# Fitting a minibinder to the loops of a ribonucleotide reductase activator

The target was the anaerobic ribonucleoside-triphosphate reductase-activating protein of Peptoniphilus. The site is mostly loops, mixing hydrophobic side chains, exposed backbone and charges of both signs. A helical binder must cover the greasy parts without leaving polar groups buried and unpaired. All structures and outcomes here were computed, and none was measured.

Target sequence: MYGHYAQIRPLDVANGKGIRVSVFVTGCSRGCKNCFNEIYQDPTYGDQWTEETTEELISYLDRPEVAGLTLLGGEPMENTWLADVLDEVQKKVDKPVWIYSGYTFEEILKDPDKKKLLAKCHVLVDGPFIEEQKNLKIAFRGSENQRILHVQRSLREGRPQWLEEYK

Starting binder, 72 residues: MTNKELAVELIKDAYEVAVFRLKNGYFPMSSEEMEEKQKLAEKSHEIVMKALDNGVDLEDIAEFLRKAFGLV

Computed backbone of the complex, before any changes:
Amino acid sequence: MYGHYAQIRPLDVANGKGIRVSVFVTGCSRGCKNCFNEIYQDPTYGDQWTEETTEELISYLDRPEVAGLTLLGGEPMENTWLADVLDEVQKKVDKPVWIYSGYTFEEILKDPDKKKLLAKCHVLVDGPFIEEQKNLKIAFRGSENQRILHVQRSLREGRPQWLEEYK
Amino acid sequence: MTNKELAVELIKDAYEVAVFRLKNGYFPMSSEEMEEKQKLAEKSHEIVMKALDNGVDLEDIAEFLRKAFGLV
Repeated sequence: MYGHYAQIRPLDVANGKGIRVSVFVTGCSRGCKNCFNEIYQDPTYGDQWTEETTEELISYLDRPEVAGLTLLGGEPMENTWLADVLDEVQKKVDKPVWIYSGYTFEEILKDPDKKKLLAKCHVLVDGPFIEEQKNLKIAFRGSENQRILHVQRSLREGRPQWLEEYK
Repeated sequence: MTNKELAVELIKDAYEVAVFRLKNGYFPMSSEEMEEKQKLAEKSHEIVMKALDNGVDLEDIAEFLRKAFGLV
């Protein structure tokens, strides 16, 4: 059963390497205060994802200027139906997938459905926003606790492995 | 799309993200802060069009916009 999303940005400069298509899903049970996307915490906010939405996403990703797909918004790891969407996307488009999560890599590994979703991605930006560690000068992160991980290497080794470009 | 048309869309994206983050990071949003972002978009348009005329690629344009609008 597909969930909801707030928006799809067909050209996004802010959320991952290169020019990306970004999908902002809704729903987050973490209740983070000072979250940049607080309106997206409501899982019923936005539009219902459908098969037509997947087709639209594929058409955006197929454009030559697009480097890849970024999943973010509320909490993508509470929207594990995205694994089925990624299966359909990856039949048609061979481009890297970035995923943002307030859950850490270690927490994701403990949940089979989250792990299944993660396995279809290439880069994970993990960790909650922590106000006391706020640093808006570090690429693609809001606080120093957050990591940019190479997903397949991390899964293979069973522990976090930084994407080298962002160490 | 042409690279110039794409660059216009990238400037719009950077502006919209910056405004969205500012609104969500502050309870009140001042008209001065909104005007600053609008002026930045106008200035960025001039800079980006000159950069494209000099052969700068879209990835470098995107990186410039990311930095200019304070996007992480």

The binder's first and third helices met the target loop running from Leu11 to Ile19. Each variant was made from, and compared with, the working design, meaning the best so far. Mutated positions are always the binder's.

## 1. Leucine 10 to phenylalanine

With leucine 10 changed to phenylalanine, predicted binding weakened. In the first helix, Leu10 had packed against the target's Val13 and Ile19. The variant could not be placed reliably, though a rigid ring may fit poorly between those side chains.

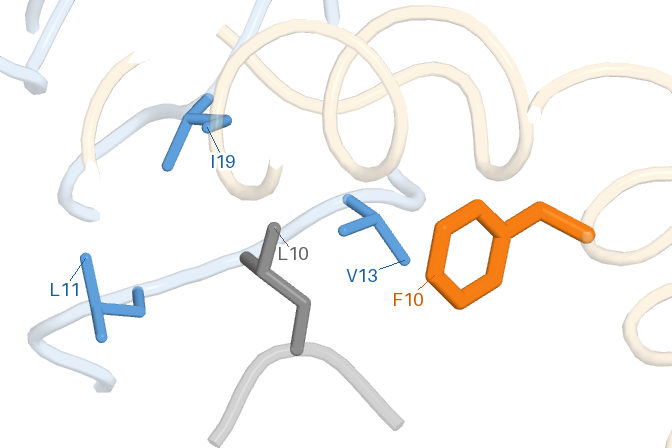
Leucine 10 (gray) to phenylalanine (orange), overlaid on the earlier pose, with target Leu11, Val13 and Ile19 in blue. Each close-up shows one of several predicted models, with close polar atoms joined by dashes; some don't hold up in repeat predictions, and the text doesn't count them.

## 2. Leucine 10 to asparagine

Mutating leucine 10 to asparagine was predicted to be highly detrimental. No dependable pose emerged. A short polar amide would presumably cover the target's hydrophobic Val13 and Ile19 poorly.

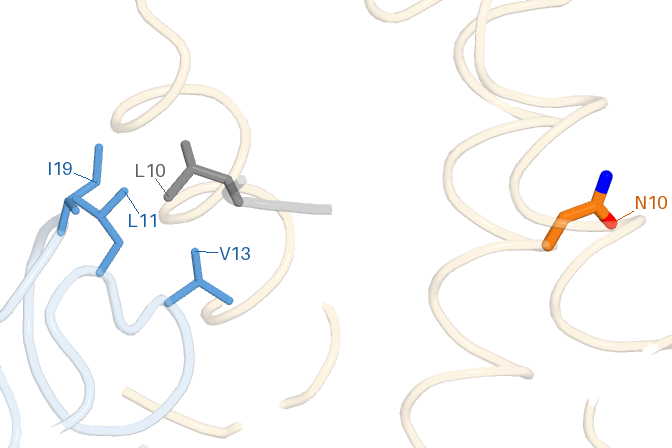
Leucine 10 to asparagine, overlaid on the earlier pose near target Leu11, Val13 and Ile19.

## 3. Glutamate 59 to isoleucine

Given glutamate 59 to isoleucine, expected binding was essentially unaltered. Neither side chain at this third-helix position held a consistent target contact, so the working design stayed as it was.

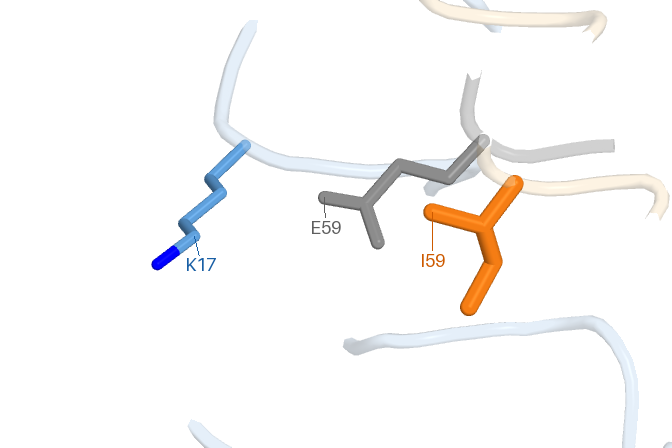
Glutamate 59 to isoleucine, with target Lys17.

## 4. Aspartate 13 to arginine

Aspartate 13 to arginine was estimated to diminish binding greatly. Asp13, in the first helix, had formed a salt bridge with the target's Arg9 and a hydrogen bond to its Val13 backbone, while lying against the like-charged Asp12. The variant's pose was uncertain, but a long, positive side chain probably crowded the loop and repelled Arg9.

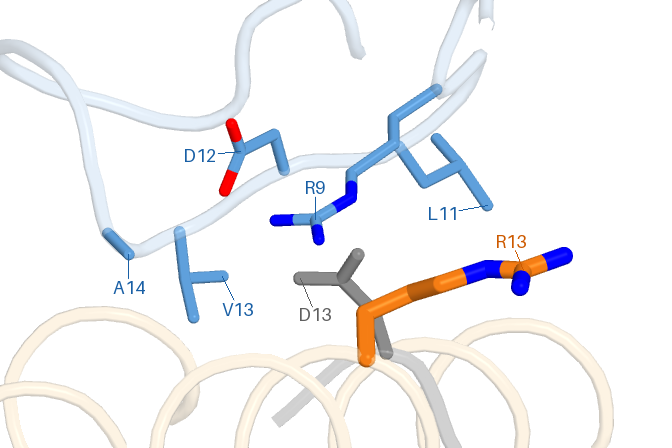
Aspartate 13 to arginine, with target Arg9 and Leu11 through Ala14.

## 5. Arginine 21 to phenylalanine, arginine 66 to lysine

After arginine 21 to phenylalanine together with arginine 66 to lysine, modelled binding was weaker, with no trustworthy pose. Arg21 had only grazed the target's Ala14 and Asn15. Arg66 had hydrogen-bonded to the target's Val13 backbone and packed on Phe140, a double role that lysine, lacking the flat guanidinium, might fill less well. The two effects could not be separated.

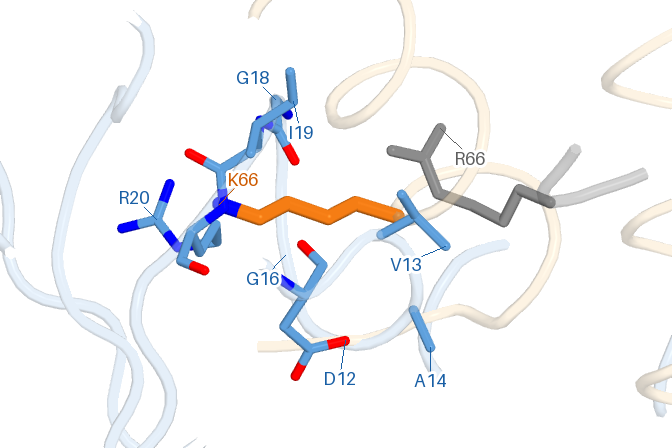
Arginine 66 to lysine, overlaid on the earlier pose near target Val13, Ala14, Gly18 and Ile19.

## 6. Asparagine 24 to leucine

Asparagine 24 to leucine was computed to be affinity-reducing. Asn24, in the first helix, had just brushed the target's Phe36. That slight contact did not explain the loss, and the variant's placement was unclear.

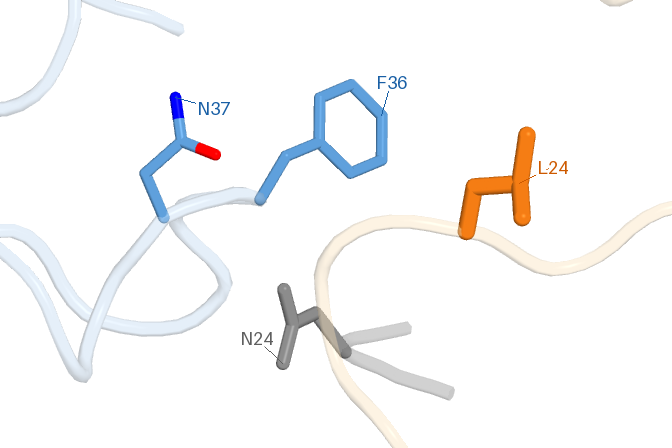
Asparagine 24 to leucine, overlaid on the earlier pose near target Phe36 and Asn37.

## 7. Valine 72 to leucine

For the valine 72 to leucine variant, predicted binding stayed about level. The C-terminal valine had lightly touched the target's Leu136 and Ile138 through Phe140. Leucine packed on the target's Lys137 and made a backbone-to-backbone hydrogen bond with Phe140, without evident benefit, and was not kept.

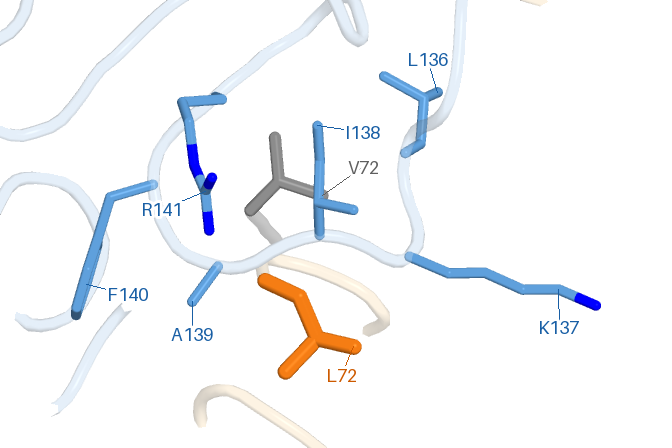
Valine 72 to leucine, with target Leu136 through Arg141.

## 8. Leucine 6 to asparagine

Leucine 6 to asparagine was predicted to be detrimental. Early in the first helix, Leu6 had rested on the target's Leu11 and Glu65. No firm pose was found, but losing hydrophobic cover over Leu11 was a plausible cause.

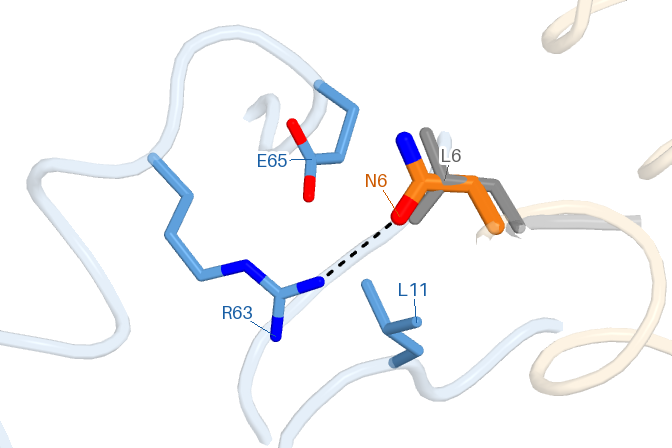
Leucine 6 to asparagine, with target Leu11, Arg63 and Glu65.

## 9. Valine 72 to isoleucine

Given valine 72 to isoleucine, expected binding was diminished, and the pose was unresolved. Valine's faint contacts did not explain why leucine was tolerated here while its isomer was not.

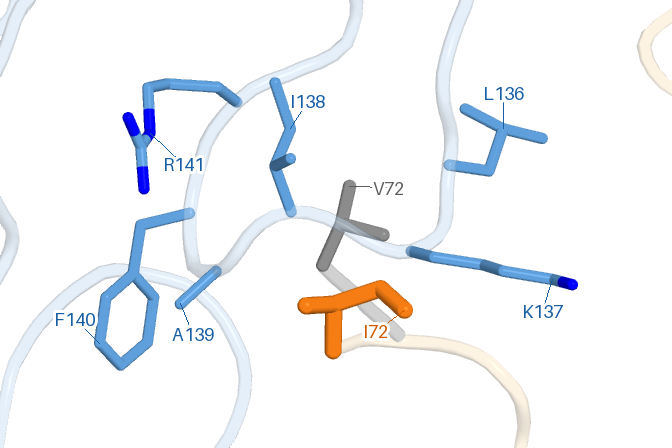
Valine 72 to isoleucine, overlaid on the earlier pose near target Leu136 through Arg141.

## 10. Leucine 10 to tyrosine

Leucine 10 to tyrosine was estimated to reduce binding, again without a reliable pose. With two aromatics and an amide all faring worse, the target's Val13 and Ile19 appeared to prefer a medium-sized aliphatic partner.

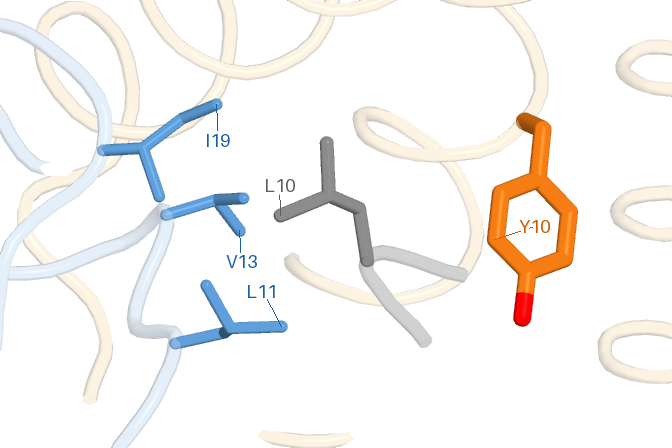
Leucine 10 to tyrosine, overlaid on the earlier pose near target Leu11, Val13 and Ile19.

## 11. Alanine 14 to leucine

Modelled binding after alanine 14 to leucine was weaker. The binder's Ala14, in the first helix, had made only glancing contact with the target's Val13. Leucine may have lacked room, although the uncertain pose left this unconfirmed.

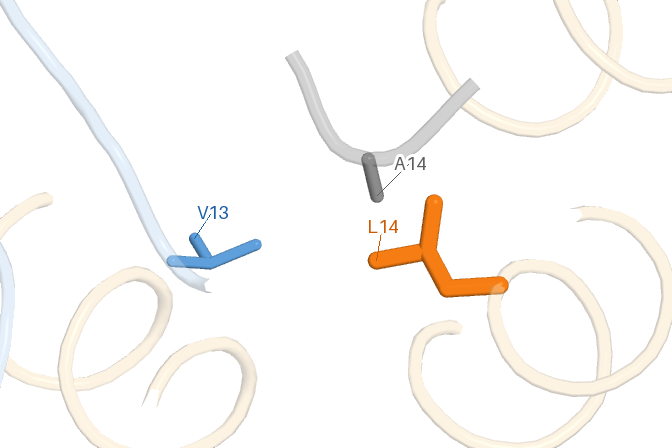
Alanine 14 to leucine, overlaid on the earlier pose near target Val13.

## 12. Histidine 45 to isoleucine

Histidine 45 to isoleucine was computed to be strongly affinity-enhancing, and this variant became the working design. Neither residue, in the second helix, consistently touched the target.

Contacts shifted elsewhere. The binder's Leu58 now packed on the target's Ile19 and Glu65, and its Glu59 on Lys17. Binder Leu10, Asp13 and Leu71 lost packing on target Val13, Asp12 and Ala14, respectively. Isoleucine may have altered how the helices packed together, reseating the third against the target.

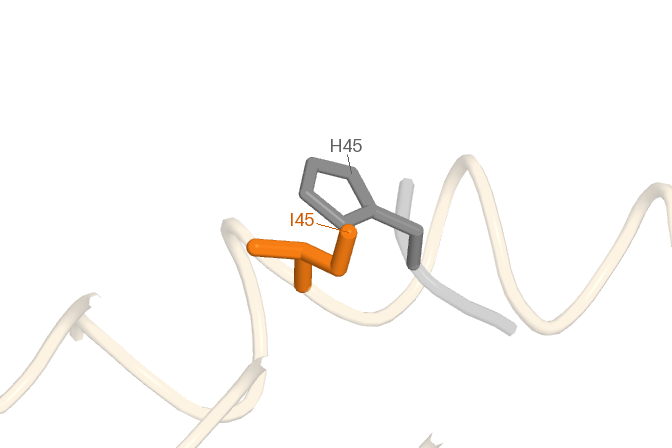
Histidine 45 to isoleucine, with no target residue near enough to show.

## 13. Valine 72 to asparagine

For the valine 72 to asparagine variant, predicted binding grew, and the mutation was carried forward. By now Val72 packed on the target's Ile138 and Ala139; asparagine instead made a backbone-to-backbone hydrogen bond with Phe140. The binder's Glu59 traded a hydrogen bond to the target's Gly18 backbone for a salt bridge with Lys17, and binder Arg66 and Leu71 gained packing on target Ala14.

Leu72 had made the same Phe140 bond without benefit in the starting design, so the wider adjustment may have mattered more.

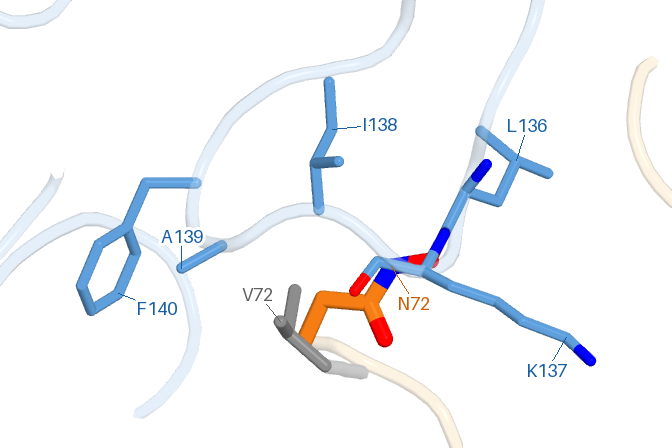
Valine 72 to asparagine, with target Leu136 through Phe140.

## 14. Aspartate 13 to serine, leucine 65 to tryptophan

Aspartate 13 to serine with leucine 65 to tryptophan was predicted to be highly detrimental, and gave no credible pose. Serine could not replace Asp13's salt bridge to the target's Arg9, and tryptophan may have been too large where the third helix's Leu65 had packed on target Val13. Either or both could have been responsible.

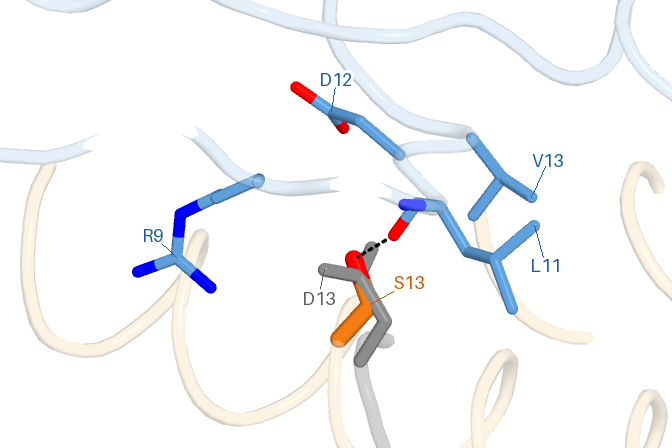
Aspartate 13 to serine, with target Arg9, Leu11, Asp12 and Val13.

## 15. Alanine 62 to arginine

Given alanine 62 to arginine, expected binding was greatly diminished. Ala62, in the third helix, had sat against the target's Val13 and Gly18. Arginine kept those contacts, reached Ile19 and hydrogen-bonded to the Gly16 backbone, while binder Leu10 regained target Val13.

However, binder Leu58 and Leu65 lost their packing on target Ile19 and Val13, and the Glu59 salt bridge to target Lys17 broke. The long side chain probably displaced its own helix.

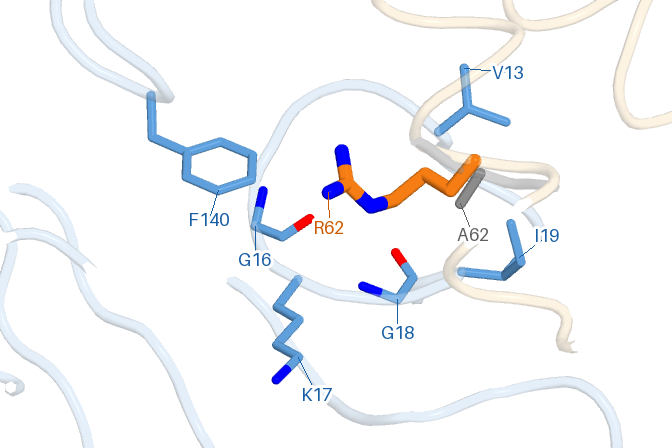
Alanine 62 to arginine, with target Val13, Gly16 through Ile19, and Phe140.

## 16. Aspartate 13 to asparagine

Aspartate 13 to asparagine was estimated to lower binding. The amide kept the hydrogen bond to the target's Val13 backbone and removed the like charge beside Asp12, while binder Asn72 gained a hydrogen bond to the target's Arg141 backbone. But target Arg9 lost its salt bridges to both position 13 and the binder's Glu16, which likely outweighed those gains.

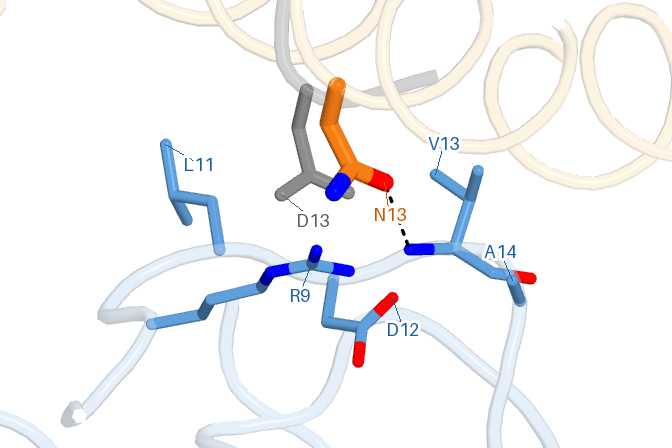
Aspartate 13 to asparagine, with target Arg9 and Leu11 through Ala14.

## 17. Aspartate 13 to asparagine, phenylalanine 20 to glutamate

After aspartate 13 to asparagine together with phenylalanine 20 to glutamate, modelled binding was stronger, and both entered the working design. Phe20, two turns further along the first helix, had packed on the target's Asn37; glutamate formed a salt bridge with Arg9 instead. Asn13 hydrogen-bonded to the target's Asp12 and to the backbone of Leu11 and Val13.

Since Asn13 alone had fared worse, Glu20 made the difference in this pairing, probably by satisfying Arg9 and leaving the neutral amide free to engage the loop. Glu20 was not tried alone.

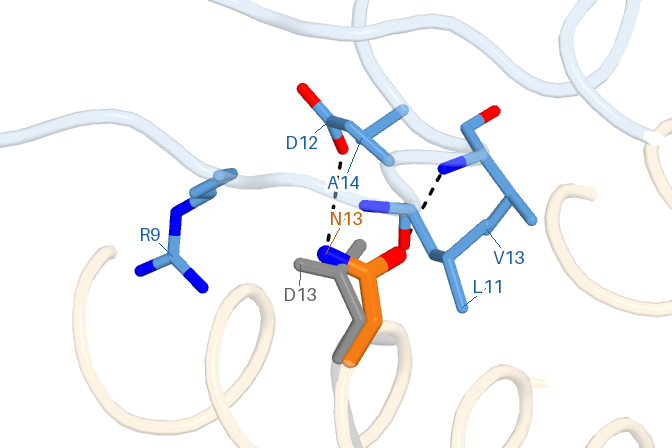
Aspartate 13 to asparagine in the double mutant, with target Arg9 and Leu11 through Ala14.

## 18. Leucine 22 to glutamate, alanine 62 to arginine

Leucine 22 to glutamate with alanine 62 to arginine was computed to be affinity-reducing. Position 22 had no lasting target contact before or after. Arg62 added packing on the target's Phe140 and took up a hydrogen bond to the Val13 backbone, which binder Arg66 lost.

Binder Leu10 regained target Val13 while Leu65 lost it, and Glu59 swapped its salt bridge with target Lys17 for a hydrogen bond to the Gly18 backbone. This echoed the disruption from Arg62 alone, though Glu22 may have contributed.

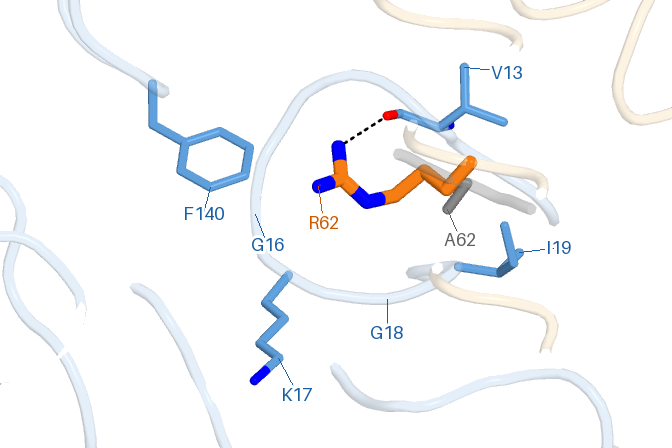
Alanine 62 to arginine in the double mutant, with target Val13, Gly16 through Ile19, and Phe140.

## The best design and what the target wants

The best design was variant 17, carrying Asn13, Glu20, Ile45 and Asn72. It was predicted to bind far better than the start, with a confidently modelled interface.

Final sequence: MTNKELAVELIKNAYEVAVERLKNGYFPMSSEEMEEKQKLAEKSIEIVMKALDNGVDLEDIAEFLRKAFGLN

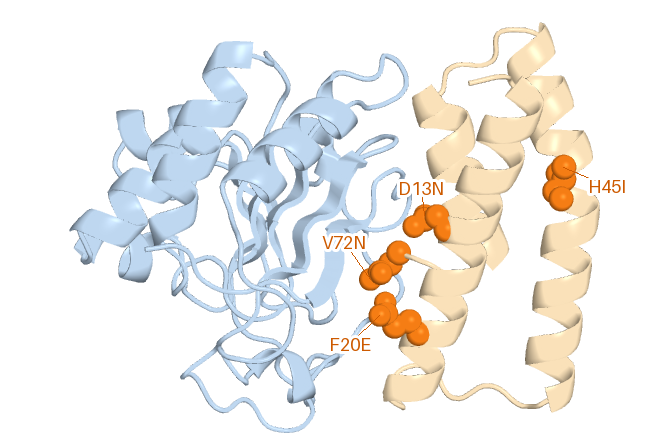
The final complex, with the target pale blue, the binder pale orange and the mutated side chains as orange spheres.

The predictions favored aliphatic cover for the target's Leu11, Val13 and Ile19, supplied by binder Leu6, Leu10, Leu58 and Leu65, with small alanines at 14 and 62. They favored acids facing the target's basic residues: Glu16 and Glu20 for Arg9, and Glu59 for Lys17. Binder Asn13 and Arg66 supplied hydrogen bonds to the target loop's backbone, while Asn24 and Tyr26 met its Phe36 at the edge. Isoleucine at 45 and asparagine at 72 were also preferred, perhaps indirectly.

The predictions argued against asparagine at 6 or 10, aromatics at 10, leucine at 14 or 24, arginine at 13 or 62, and removing the charge at 13 without giving the target's Arg9 a new acidic partner.